The surface this nanobody covered was a largely hydrophobic stretch of helices, edged by loops carrying charged side chains. It belongs to our target, a tetracyclin repressor-like C-terminal domain-containing protein from Paenibacillus soyae.

The target sequence was: MPQIESSMPRFHQPLQLARNTAVEADDGYLALREDAVAAHGRFAALIQSILDKGVDNGELQPDMGTEAVASFIVSSIEGGVMSSRLTQDNKHVEFVIQHIGLVLSAYKIRD

The starting nanobody was: EVQLVESGGGVVQPGGSLRLSCVASRISISLNVMAWYRQTPGNQRDWLATIIGNTLTLYADSVKGRFTVSRDNAKNTVYLQMNSLRPEDTALYYCRDGVDDYWGQGTLVTVSS

Predicted complex (target, then binder):
Amino acid sequence: MPQIESSMPRFHQPLQLARNTAVEADDGYLALREDAVAAHGRFAALIQSILDKGVDNGELQPDMGTEAVASFIVSSIEGGVMSSRLTQDNKHVEFVIQHIGLVLSAYKIRD
Amino acid sequence: EVQLVESGGGVVQPGGSLRLSCVASRISISLNVMAWYRQTPGNQRDWLATIIGNTLTLYADSVKGRFTVSRDNAKNTVYLQMNSLRPEDTALYYCRDGVDDYWGQGTLVTVSS
Repeated sequence: MPQIESSMPRFHQPLQLARNTAVEADDGYLALREDAVAAHGRFAALIQSILDKGVDNGELQPDMGTEAVASFIVSSIEGGVMSSRLTQDNKHVEFVIQHIGLVLSAYKIRD
Repeated sequence: EVQLVESGGGVVQPGGSLRLSCVASRISISLNVMAWYRQTPGNQRDWLATIIGNTLTLYADSVKGRFTVSRDNAKNTVYLQMNSLRPEDTALYYCRDGVDDYWGQGTLVTVSS
């Protein structure tokens, strides 16, 4: 957790986009944390709305738990993107996308 | 099962544009986790872009700002708009359905003068 948060470059607001050092980010880290919580919530709501439409259309099982599945999808994408940027290797995003597909396949209404 | 058919590949000059299409059958149950990849001879397929639903897009850094993925639900089609093409974009381009893990046959893009 700490090394991930201290290295993420999207922390632009107080120090312009050219700065991302952990030392100058102590107060900025708290503000970035609050912004990250809000962004996570919007992302989760977006994914949940997609799943809810799948349920409404009869494509997904109505009792799958769209909030929980959306939370899983969002967390997985965020982790995969972070891991891919840290390692400079897109395989982590690819792994996440593949497993999102598998999870959704498990909740499809057959036929 | 899902069937995916790519089209729109061809020969284009550097700096040019192409729009690839991926027509899917039965995609209405795939929940729109669709991706584009490309492959050069002797190499693994490289992930380029993913669209989830109609609103969430993810891009590899190598194509961000030049390529755009989109979807037309009425035509059951996913697009890859490729702008500012470079010779290194020459490849066989595939679409992929991430839900059922199906791949298309690919469409060839050649960027050369």

Every structure and binding outcome I describe came from computer prediction, and none was measured. Residues are numbered sequentially along each chain, without an antibody numbering scheme. Each mutant carried one substitution in the nanobody and was compared with the current lead, the best design up to that point.

When glycine 98 to histidine was introduced into CDR3 of the starting design, predicted binding improved greatly. Glycine had only grazed the target's Gln98, Gly101 and Leu102. The nanobody shifted, and histidine packed against the target's Ile97, plausibly filling space that glycine had left empty. This mutant became the current lead.

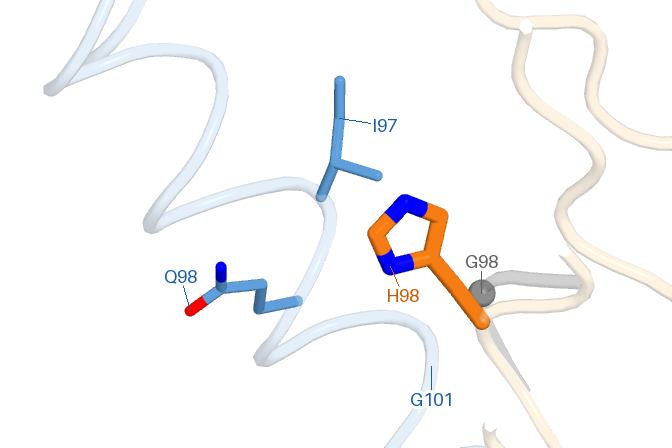
Glycine 98 to histidine near the target's Ile97, Gln98 and Gly101, with the old side chain gray, the new one orange and target residues blue. In every panel, a dashed line is a polar contact in that particular model; the text counts only contacts that most of the models share.

The computed verdict on threonine 55 to valine, in CDR2, was improved binding. Threonine had hardly reached the target's Leu46, whereas valine, in a shifted pose, packed on Phe43, Leu46 and Ile47. Trading a hydroxyl for a methyl probably suited that greasy patch. The nanobody's Ile29 also replaced its Leu31 against the target's Glu59 and Leu60. This substitution was carried forward too.

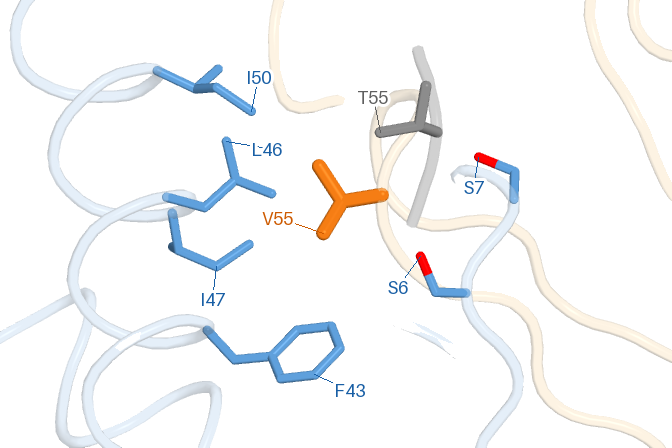
Threonine 55 to valine beside the target's Phe43, Leu46, Ile47 and Ile50.

The prediction for valine 99 to histidine, in CDR3, was much weaker binding. Valine had packed on the target's Leu104 and Ser105, with a backbone hydrogen bond to the serine. Histidine touched Gly101 and Leu104 but lost Ser105, perhaps because its larger ring pushed the loop out of place.

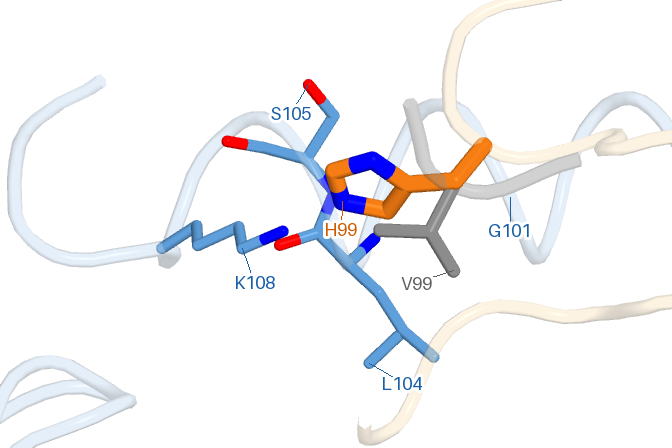
Valine 99 to histidine with the target's Gly101, Leu104, Ser105 and Lys108.

With threonine 50 to methionine applied in CDR2, modelled binding was reduced. Both side chains packed on the target's Ile97, so the extra length found no new partner. The pose moved, which may reflect crowding, though the contacts offered no clear explanation.

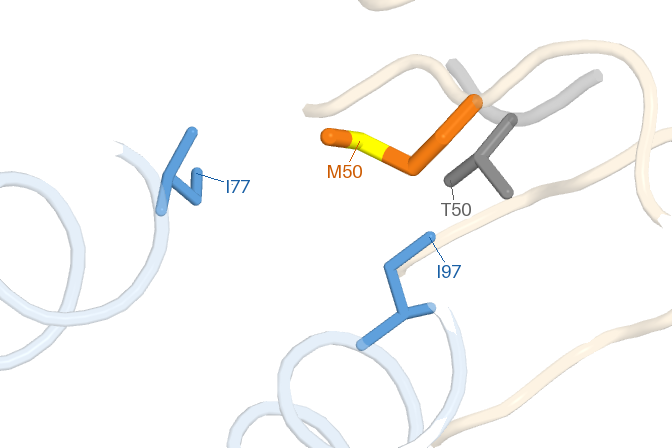
Threonine 50 to methionine near the target's Ile77 and Ile97.

When serine 30 to tyrosine went into CDR1 of the current lead, predicted binding declined sharply. Serine had hydrogen-bonded to the target's Glu59 through both backbone and side chain. Tyrosine lay against Ile50 and Lys53 instead, and the nanobody's neighbouring Ile29 lost its packing. The new contacts apparently could not repay those losses.

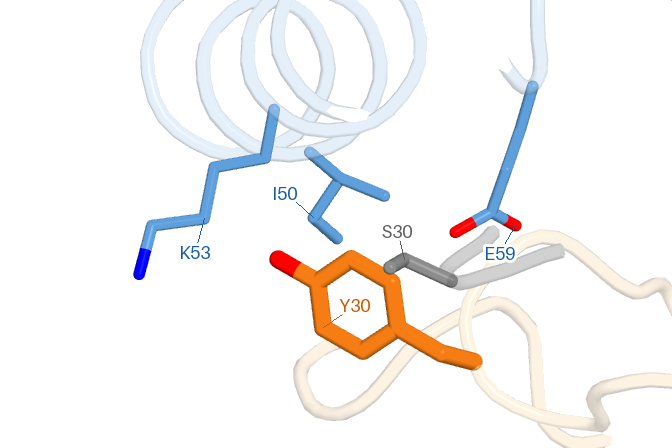
Serine 30 to tyrosine with the target's Ile50, Lys53 and Glu59.

For valine 55 to aspartate, the computed verdict was reduced binding. Of valine's partners on the target, Phe43, Leu46 and Ile47, aspartate kept only Leu46. A carboxylate is costly to strip of water, and this hydrophobic patch probably offered little in return.

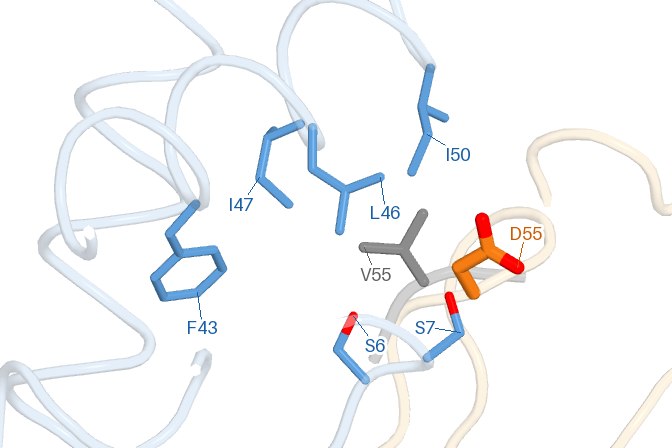
Valine 55 to aspartate beside the target's Phe43, Leu46, Ile47 and Ile50.

Leucine 56 to asparagine, next door in CDR2, was expected to weaken binding severely. Leucine had bridged the target's Phe43 and Ile77, while asparagine reached only Phe43. The nanobody's Ser30 also lost its hydrogen bonds to the target's Glu59. The two side chains are similar in size, so I suspect polarity was the problem.

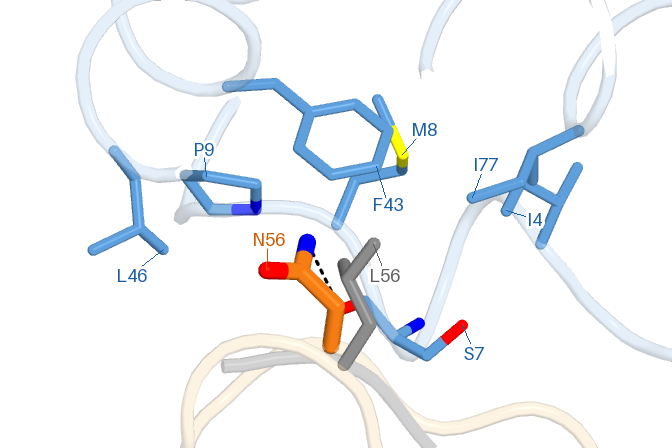
Leucine 56 to asparagine among the target's Phe43, Leu46 and Ile77.

With serine 30 to arginine in place, predicted binding was reduced. You might have anticipated a salt bridge to the target's Glu59, but arginine merely brushed that residue and Asn57, and serine's hydrogen bonds disappeared. As with tyrosine, the pose shifted and the nanobody's Ile29 lost its contacts, suggesting that large side chains fitted poorly here.

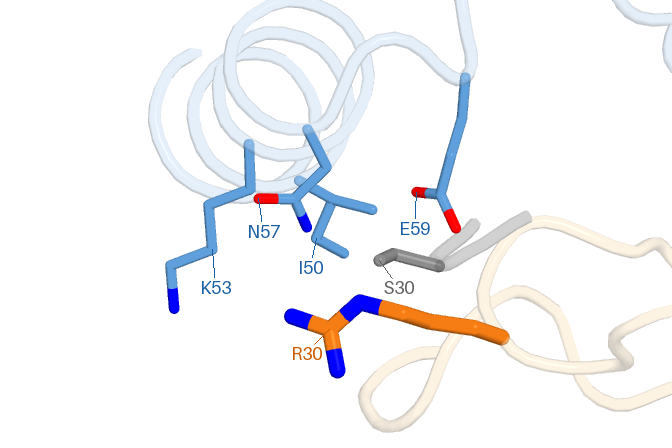
Serine 30 to arginine near the target's Asn57 and Glu59.

When leucine 31 to tryptophan was introduced into CDR1, modelled binding improved. Leucine had rested on the target's Ile47, Ile50, Leu51 and Leu104. In a shifted pose, tryptophan kept Leu104, took over Glu59, Leu60 and Lys108 from the nanobody's Ile29, and hydrogen-bonded to Glu59. A broad ring with a hydrogen-bond donor seemed well matched to this border between greasy and charged surface. This mutant became the current lead.

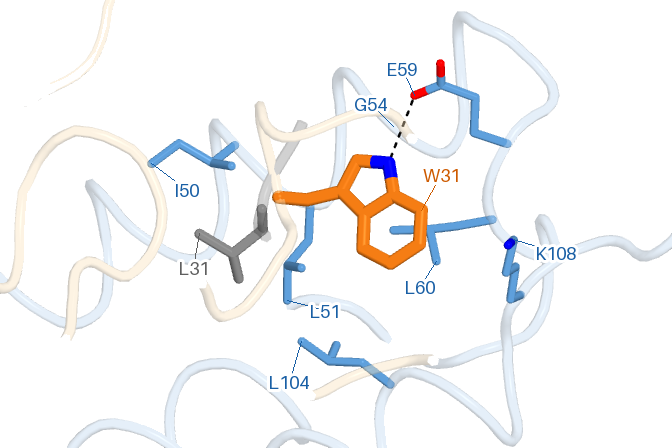
Leucine 31 to tryptophan with the target's Ile50, Leu51, Glu59, Leu60, Leu104 and Lys108.

The computed verdict on serine 28 to aspartate, also in CDR1, was reduced binding. Serine had hydrogen-bonded to the target's Glu59. Aspartate stayed against that glutamate, but now two negative charges sat close together, most likely turning an attraction into a repulsion.

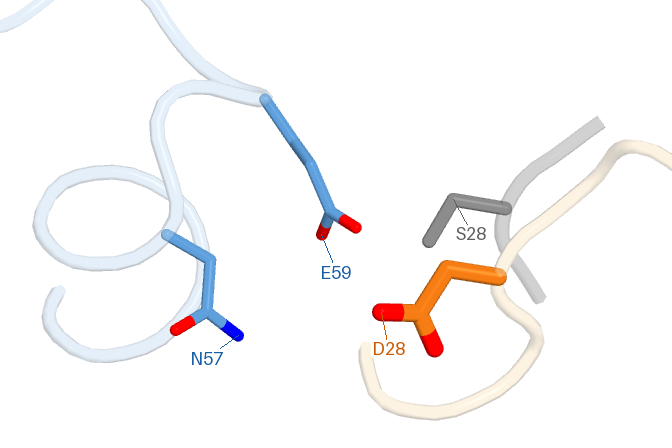
Serine 28 to aspartate near the target's Asn57 and Glu59.

The prediction for tryptophan 31 to glycine was far weaker binding. The hydrogen bond to the target's Glu59 and the packing on Glu59, Leu60, Leu104 and Lys108 gave way to glancing contact with Ile50 and Leu104. The pose changed as well, suggesting that the ring had helped seat the nanobody.

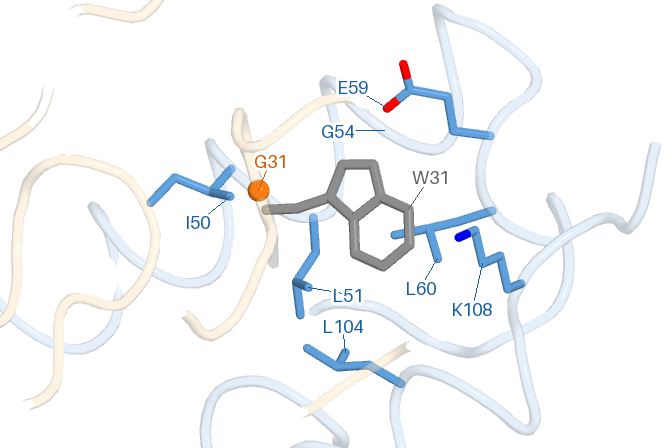
Tryptophan 31 to glycine with the target's Ile50, Glu59, Leu60, Leu104 and Lys108.

With tryptophan 31 to valine applied, predicted binding was reduced. Valine kept only the target's Leu60, and although the nanobody's Ser30 regained a hydrogen bond to the target's Glu59, that seemingly fell short. The loss was milder than with glycine, consistent with a site that rewarded bulk.

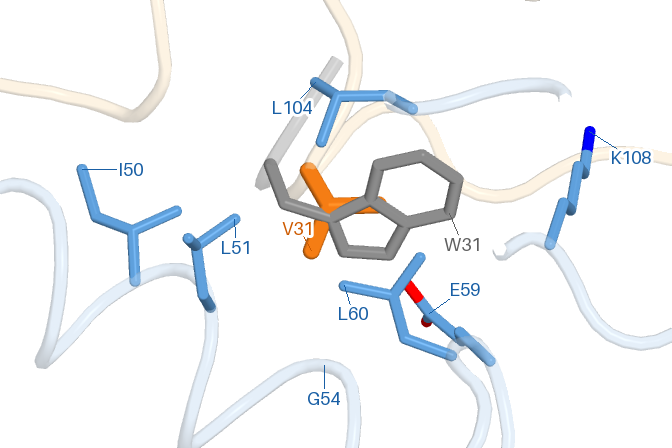
Tryptophan 31 to valine with the target's Glu59, Leu60, Leu104 and Lys108.

When threonine 57 to isoleucine entered CDR2, computed binding held roughly steady. Threonine had leaned on the target's Gln3, while isoleucine found no lasting partner as the pose shifted. That contact probably contributed little, and the current lead stayed as it was.

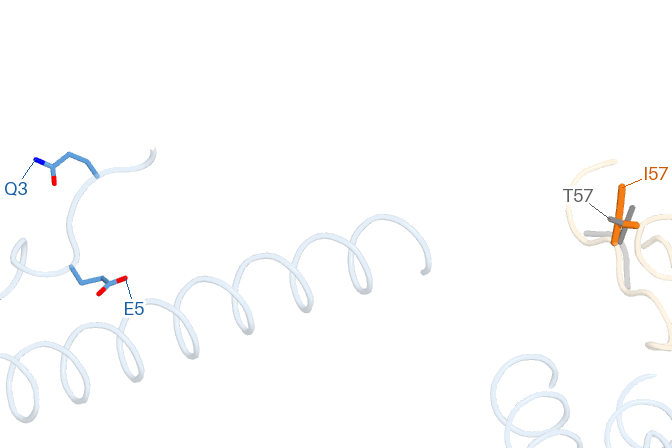
Threonine 57 to isoleucine near the target's Gln3 and Glu5.

The modelled verdict on leucine 58 to tryptophan, in CDR2, was reduced binding. Tryptophan retained leucine's packing on the target's Ile77 and Ile97 and added Val93, so the contacts alone did not explain the decline. The ring may simply have been too large to sit comfortably.

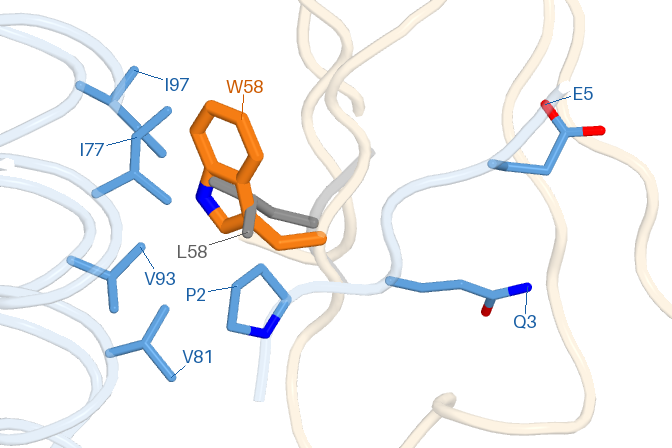
Leucine 58 to tryptophan among the target's Ile77, Val81, Val93 and Ile97.

Valine 55 to proline was expected to leave binding about unchanged. In the current lead, valine packed on the target's Leu46, Ile47 and Ile50, and proline kept just Leu46. Aspartate had kept that same contact yet fared worse against its own lead, so nonpolar character may have mattered more than reach. Valine stayed.

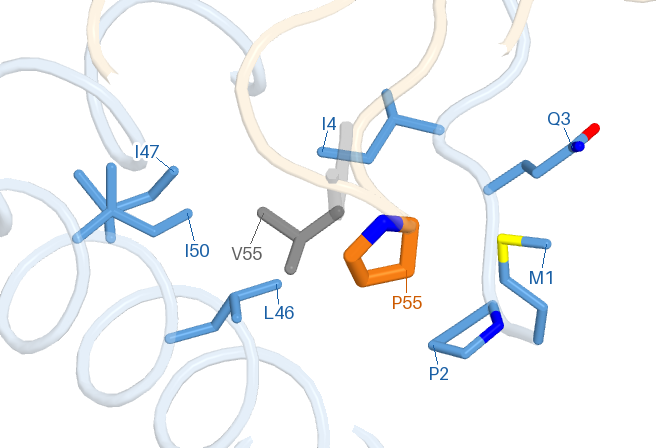
Valine 55 to proline beside the target's Leu46, Ile47 and Ile50.

With aspartate 100 to lysine applied in CDR3, predicted binding was reduced. Aspartate had formed salt bridges with the target's Lys108 and Arg110. Lysine made no stable contact, presumably repelled by those positive charges, and as the pose moved, the nanobody's Trp47 and Val55 lost some of their packing.

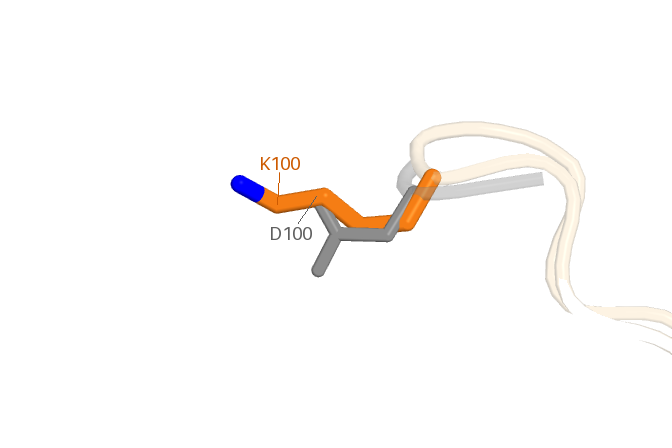
Aspartate 100 to lysine, with the old binder laid onto the new pose and no target residue close enough to draw.

The best design overall therefore combined glycine 98 to histidine, threonine 55 to valine and leucine 31 to tryptophan. It was predicted to bind far better than the starting nanobody, through a confidently modelled interface.

Its sequence was: EVQLVESGGGVVQPGGSLRLSCVASRISISWNVMAWYRQTPGNQRDWLATIIGNVLTLYADSVKGRFTVSRDNAKNTVYLQMNSLRPEDTALYYCRDHVDDYWGQGTLVTVSS

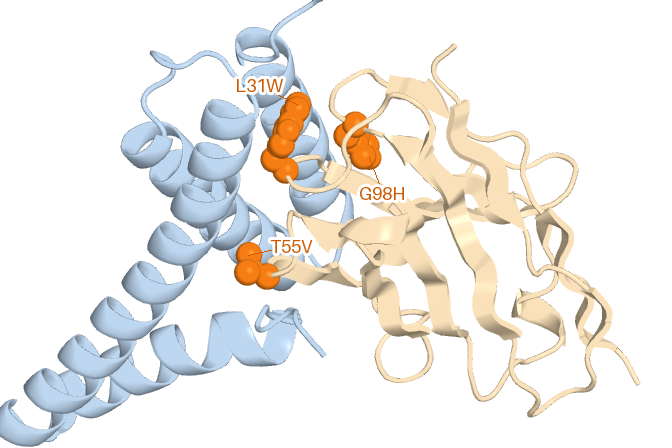
The whole final complex, with the target pale blue, the binder pale orange and side chains that differ from the start as orange spheres.

So what did this target want from a binder? Over its helices, the predictions favored moderately sized nonpolar side chains: the nanobody's Val55, Leu56 and Leu58 covering the target's Phe43, Leu46, Ile47, Ile50 and Ile77. The target's Ile97 was met by the nanobody's Thr50, His98 and framework Trp47, though Trp47 was never varied, and compact Val99 suited the target's Leu104 and Ser105.

At the charged edge, the predictions favored a large aromatic at nanobody position 31, a neutral hydrogen-bonding side chain at 28 facing the target's Glu59, and an acid at 100 facing its Lys108 and Arg110. They argued against polar or charged side chains at nanobody positions 55 and 56, extra bulk at 30, 50, 58 and 99, small residues at 31, glycine at 98, and any charge placed beside a like charge on the target.